Scientist: The target is Si:ch211-114l13.9 from Cyprininae, possibly one domain of it: MATTEIAILDALKELLEKELKDFKWHLSNGGTQYSSIPRGTLESADRHDTVTIMVQQYRSSDAGKIAVRVLRKIDQNELADQLKIKLQEALEKGSRQCL

The starting minibinder is: SDADRARYDEIDRTNDRMLDAIDAARSRRARRRARRRFFRYLRGQLRFLAPRLEPLVRTPEERARYARALENLASGQLTKSDISFLDLLVFALR

In silico complex, binder last:
């Protein structure tokens, strides 16, 4: 599992079940920011499933960015900031992912 | 530089708020106003951003995407794909 996926998973593990439900809701309602994941796909997804689905839908680098943005939408700003820092550090240490 | 990092964070968060406003608009008129405000903001940031984003754009495919996104920004016709690409580039600045 890549460093990006682990970082996203660690952030989702900090969410309560209610907060995870809100996170998944925003993935289904991407608007102009990212393509929506069908609600049926996310309905029974746990935290690990959700990361897998995001990476399949968006690719690893986009999945990280989208996770940060969705965390902000559900007022998890500290988790969003922590995740962004981890993702930026991963980019500095390794080769950049496809942009 | 630390000043550049603060500016990158400011732009990233501002983009987030403006995209939220577009998505929250309840009418075509409100959505058009929110999109126009966002595009004006991005165009205002290009003088700062362009020299910093260009080194991140390496492959011919990435260069084509970047050129298209800038052209669409200038014409007021940014697509969802253009926005995602520019947002990812800003997110990658450090």
């Amino acid at each position: 599992m890549a460093t990006t996926e682990i970082a996203i998973l660690d952030a989702l593990k900090e969410l309560l079940e209610k907060e995870l439900k809100d996170f998944k809701w925003h993935l289904s309602n991407g608007g102009t920011q990212y393509s929506s994941i069908p609600r049926g796909t996310l309905e029974s997804a746990d935290r690990h499933d959700t990361v897998t689905i995001m990476v399949q839908q968006y690719r690893s680098s986009d999945a990280g960015k989208i996770a940060v943005r969705v965390l902000r939408k559900i007022d998890q700003n500290e988790l969003a900031d922590q995740l962004k820092i981890k993702l930026q550090e991963a980019l500095e240490k390794g080769s950049r992912q496809c942009l | 530089s630390d000043a550049d990092r603060a500016r990158y964070d400011e732009i990233d968060r501002t983009n987030d708020r403006m995209l939220d406003a577009i998505d929250a608009a309840r009418s075509r008129r409100a959505r058009r106003r929110a999109r126009r405000r966002f595009f004006r903001y991005l165009r205002g940031q290009l003088r700062f951003l362009a020299p910093r984003l260009e080194p991140l754009v390496r492959t011919p495919e990435e260069r084509a995407r970047y050129a298209r996104a800038l052209e669409n920004l200038a014409s007021g016709q940014l697509t969802k794909s253009d926005i995602s690409f520019l947002d990812l580039l800003v997110f990658a600045l450090r």

Every structure here, and every gain, loss or lack of change in binding, is computed rather than measured.

If I introduce Phe91Glu into the binder, does binding go down?

Colleague: Yes, predicted binding drops sharply. Phe91, on helix 4, lies against the target's Lys65, Val68, Lys84 and Leu87, and with glutamate the binder has no reliable placement. A carboxylate probably cannot replace a ring on this patch of hydrophobic side chains and lysine stems.

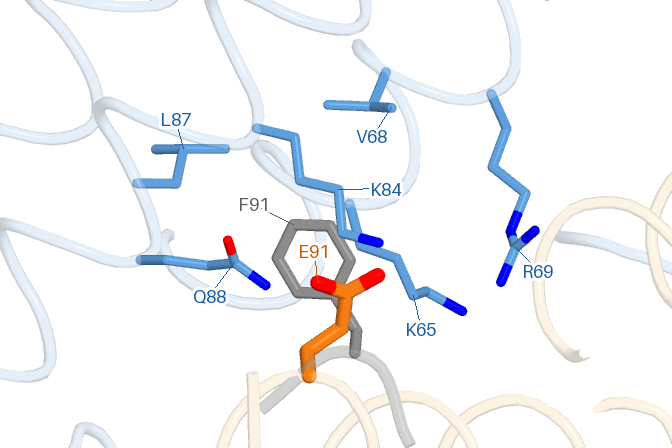
Phe91Glu is overlaid on the earlier pose, with the old side chain gray, the new one orange, and target residues including Lys65, Val68, Lys84 and Leu87 blue. In every panel, a dashed line is a polar contact in that particular model; a bond that most other predictions lack is treated as absent in the text.

Scientist: How would binding shift if the binder took on Leu88Trp?

Colleague: It would probably not shift. This helix 4 leucine touches the target's Ser61 and Leu99. Tryptophan also reaches target Leu91 and Cys98, but the wider contact brings no evident benefit, so leucine stays.

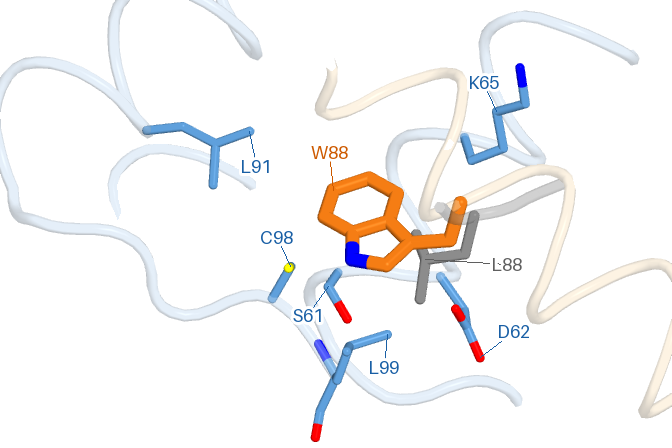
Leu88Trp is shown with target Ser61, Leu91, Cys98 and Leu99.

Scientist: What would you expect from Asp20Ile?

Colleague: Expect much weaker binding. Asp20, on helix 1, forms a hydrogen bond with the target's Gln33 and a salt bridge with its Lys73. Isoleucine's side chain can do neither, which may be why no dependable pose emerges.

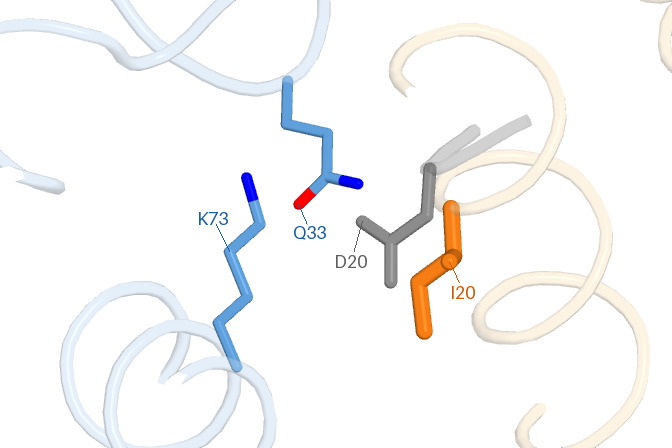
Asp20Ile is shown with target Gln33 and Lys73.

Scientist: Would you expect Leu19Val to loosen the binder's hold?

Colleague: Yes, the predicted hold loosens. Both residues touch the target's Gln33 from helix 1, but with valine the binder's neighboring Asp20 loses its hydrogen bond to that glutamine. The cost may therefore be indirect, perhaps reflecting how poorly beta-branched valine suits a helix.

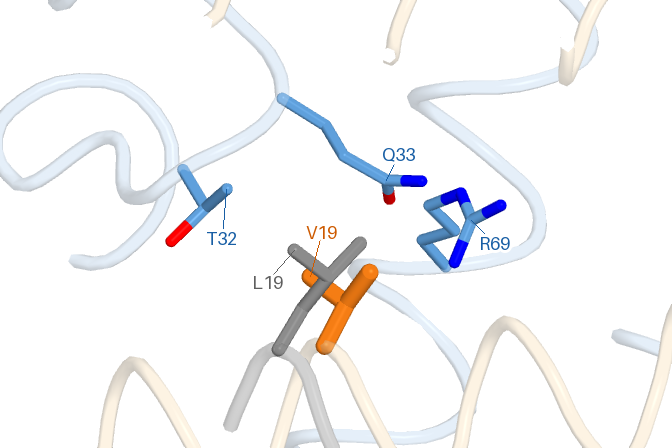
Leu19Val is shown with target Thr32, Gln33 and Arg69.

Scientist: So if I introduce Leu89Val, does binding go down?

Colleague: Yes, it drops in the prediction. Leu89, on helix 4, rests against the target's Leu99, whereas valine makes no lasting contact, probably because it is too short. The starting design remains the incumbent, our best so far.

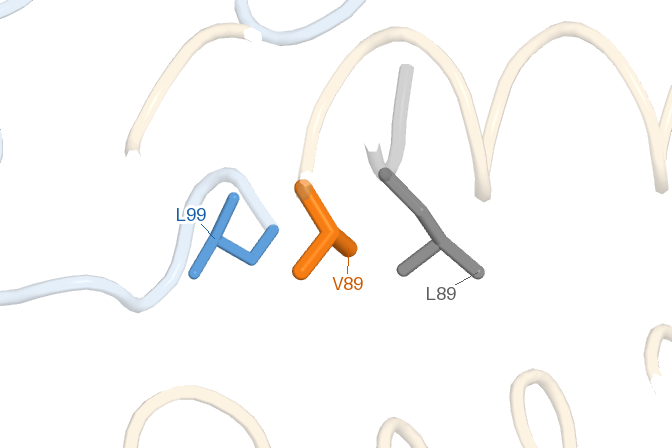
Leu89Val is shown with target Leu99.

Scientist: How would binding shift with Glu62Leu?

Colleague: It would probably stay level. Glu62, on helix 3, only grazes the target's Leu99. Leucine settles against target Gln97 and Leu99, and binder Asp87 gains a salt bridge to target Lys65, yet these additions do not displace the incumbent.

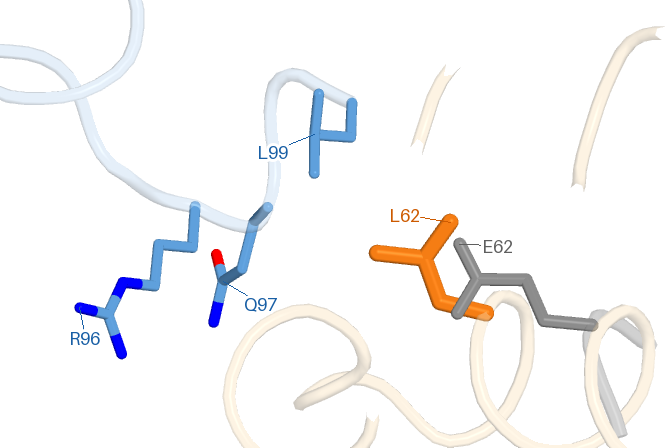
Glu62Leu is shown with target Arg96, Gln97 and Leu99.

Scientist: What would you expect if Phe91Val were applied?

Colleague: Much weaker binding, likely. As with glutamate, the binder cannot be placed with confidence. Valine is hydrophobic but small, so the patch around the target's Val68 and Leu87 seems to need the ring's size or shape as well.

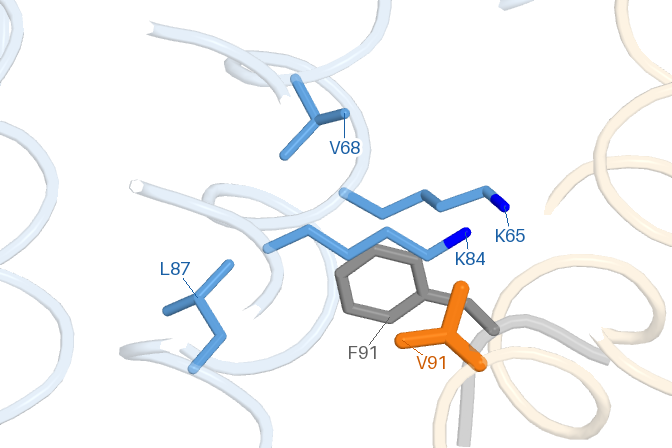
Phe91Val is shown with target Lys65, Val68, Lys84 and Leu87.

Scientist: Would Phe85Ser and Asp87Leu together loosen the hold?

Colleague: Yes, the modelled hold loosens greatly, leaving no trustworthy pose. On helix 4, Phe85 brushes the target's Leu99, and Asp87 lies against its Lys65. Losing either an aromatic ring or an acid beside a lysine could hurt, and this step cannot separate the two.

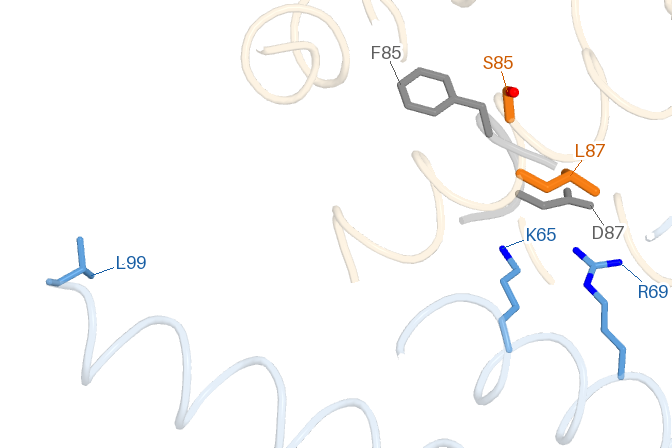
Phe85Ser and Asp87Leu are shown with target Lys65, Arg69 and Leu99.

Scientist: If I introduce Asp16Glu, does binding go down?

Colleague: No, predicted binding goes up, and this becomes the incumbent. The longer acid on helix 1 keeps the salt bridges to the target's Arg69 and Arg72. Elsewhere, binder Asp87 gains a bridge to target Lys65, while binder Asp12 and Arg13 lose theirs to target Arg72 and Asp81, respectively. Extra reach may suit the arginines, but this mixed exchange does not clearly explain the gain.

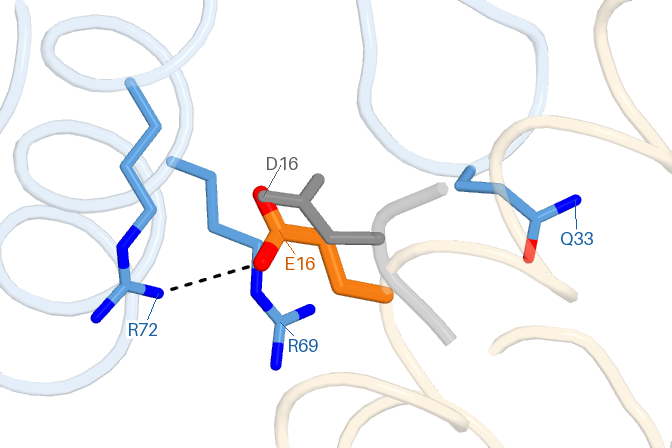
Asp16Glu is shown with target Gln33, Arg69 and Arg72.

Scientist: How would binding shift if the binder took on Lys80Ser and Ala92Ile?

Colleague: It would likely weaken a great deal. Both sit on helix 4. Lys80 skims the target's Thr32, Tyr34 and Ser35, while serine hydrogen-bonds to that threonine's backbone. Ala92 touches target Leu91, while isoleucine meets target Leu99 instead. That leucine gains contact with binder Leu89 but loses its backbone hydrogen bond with binder Arg65. Neither substitution can be blamed alone.

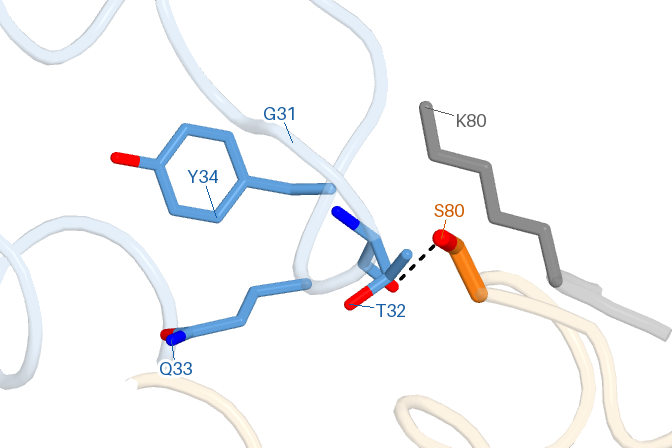
Lys80Ser is shown near target Thr32 and Tyr34, with the old binder overlaid on the new pose.

Scientist: What would you expect from Asp9Glu?

Colleague: Expect roughly unchanged binding. Either acid on helix 1 pairs with the target's Lys84. The binder's Arg31 loses a hydrogen bond to target Thr32, and the incumbent stays.

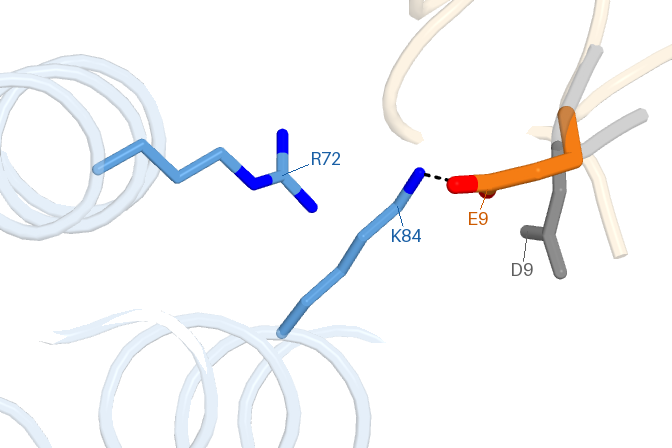
Asp9Glu is shown with target Arg72 and Lys84.

Scientist: Would you expect Arg65Asp with Lys80Phe to loosen the hold?

Colleague: Yes, it is predicted to loosen. On helix 3, aspartate gives up Arg65's hydrogen bond to the backbone of target Leu99. Phenylalanine trades Lys80's light contacts for the target's Gln33, Lys65, Ile66 and Arg69, and the binder shifts. Its Asp9 loses target Lys84, its Asp12 switches from target Arg69 to Arg72, and its Asp20 picks up Arg69. Either substitution could be behind this rearrangement.

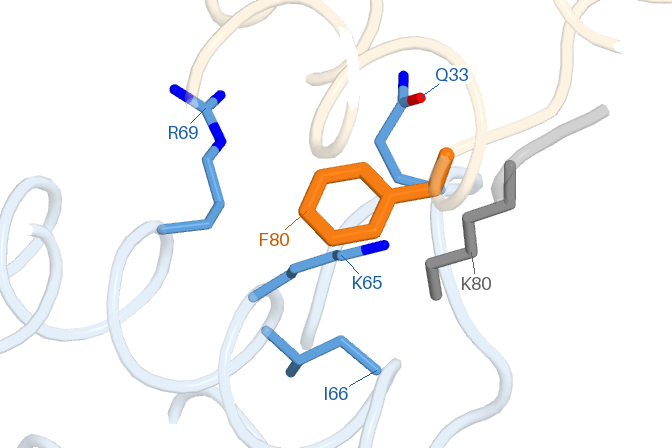
Lys80Phe is shown near target Gln33, Lys65, Ile66 and Arg69, with the old binder overlaid on the new pose.

Scientist: If I introduce Asp9Glu together with Val57Thr, does binding go down?

Colleague: No, computed binding goes up, and both join the incumbent. Glu9 keeps the bridge to target Lys84, while loop position 57 makes no steady target contact before or after. Binder Glu62 gains a hydrogen bond to the backbone of target Leu99, but binder Glu16 loses its bridge to target Arg69, and binder Arg31 its bond to target Thr32. Since Asp9Glu alone is neutral, threonine seems to help indirectly, by itself or in combination.

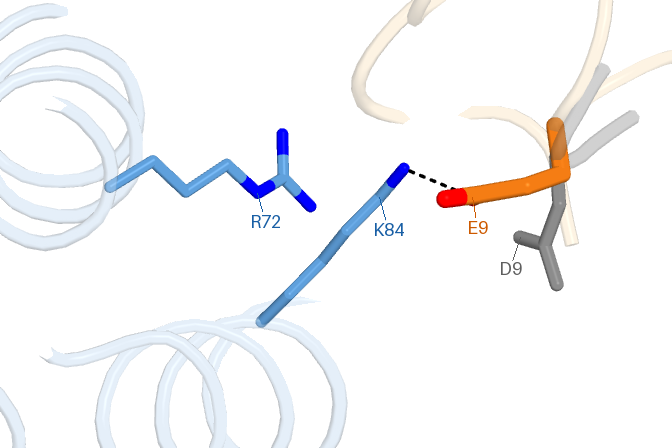
Asp9Glu is shown beside target Arg72 and Lys84.

Scientist: How would binding shift with Leu19Ser?

Colleague: Probably very little, so leucine stays. It leans on the target's Gln33, whereas serine only skims Gln33 and the adjacent Thr32. Bulk here thus seems dispensable, and valine's penalty on the starting design is unlikely to reflect size alone.

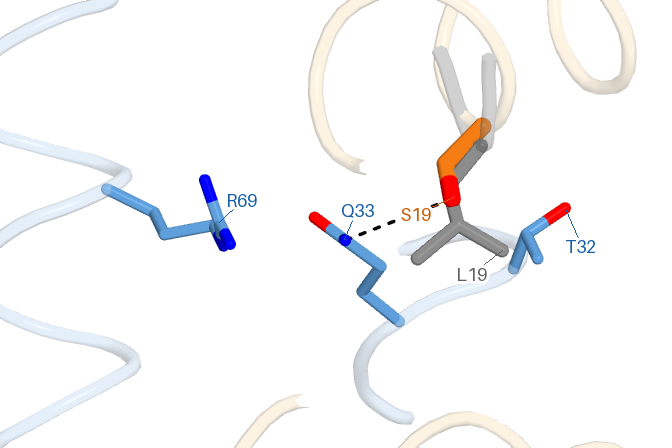
Leu19Ser is shown with target Thr32, Gln33 and Arg69.

Scientist: What would you expect if Asp23Gly were applied?

Colleague: Expect about the same binding, and no change of incumbent. Asp23, on helix 1, sits against the target's Gly31 and hydrogen-bonds to its Thr32. Glycine loses these contacts, but new ones may compensate: binder Glu16 pairs with target Lys73, and binder Arg58 and Ser84 hydrogen-bond to the target's Glu92 backbone and Asp62, respectively.

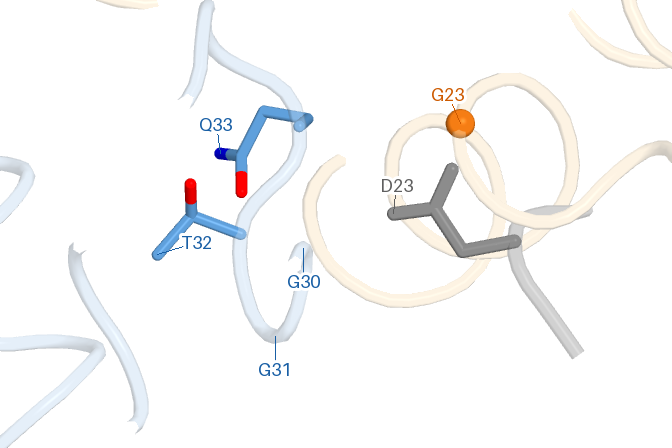
Asp23Gly is shown with target Gly31, Thr32 and Gln33.

Scientist: Would you expect Ala92Phe to loosen the hold?

Colleague: No, it tightens the predicted hold and is kept. Alanine scarcely reaches the target's Gln88 and Leu91, while phenylalanine nestles against its Ser61, Leu87, Gln88, Leu91 and Leu99. Filling this largely hydrophobic space apparently outweighs the losses: hydrogen bonds from binder Leu56 and Glu62 to target Arg96 and Leu99, and binder Asp87's packing against target Lys65.

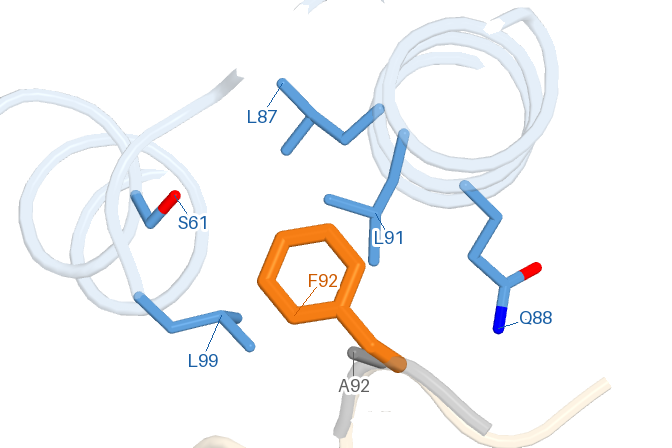
Ala92Phe is shown with target Ser61, Leu87, Gln88, Leu91 and Leu99.

Scientist: Which design comes out best overall?

Colleague: The one carrying Asp9Glu, Asp16Glu, Val57Thr and Ala92Phe, predicted to bind far better than the start: SDADRARYEEIDRTNERMLDAIDAARSRRARRRARRRFFRYLRGQLRFLAPRLEPLTRTPEERARYARALENLASGQLTKSDISFLDLLVFFLR

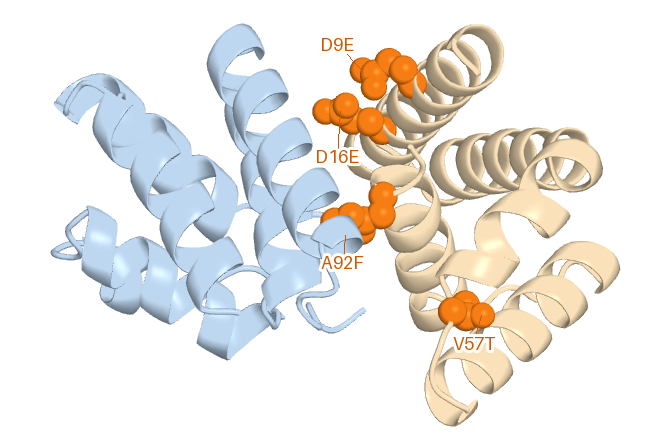
The final complex is shown with the target pale blue, the binder pale orange, and side chains that differ from the start as orange spheres.

Scientist: What does this target want from a binder?

Colleague: The predictions favor large aromatic side chains at binder positions 91 and 92, covering the target's Val68, Leu87 and Leu91. They also favor acids at binder positions 9, 12, 16 and 20, facing the target's Arg69, Arg72, Lys73 and Lys84, with glutamate preferred at 16. The binder's Asp87 and Arg94 add salt bridges, and its Thr57 is favored alongside Glu9.

Extra contact at binder positions 62 and 88 brings no predicted gain, and position 23 tolerates glycine. The predictions argue against a small or acidic residue at 91, a hydrophobic one at 20, and valine at 19 or 89. They also disfavor Phe85Ser with Asp87Leu, Lys80Ser with Ala92Ile, and Arg65Asp with Lys80Phe, though that evidence covers only the pairs.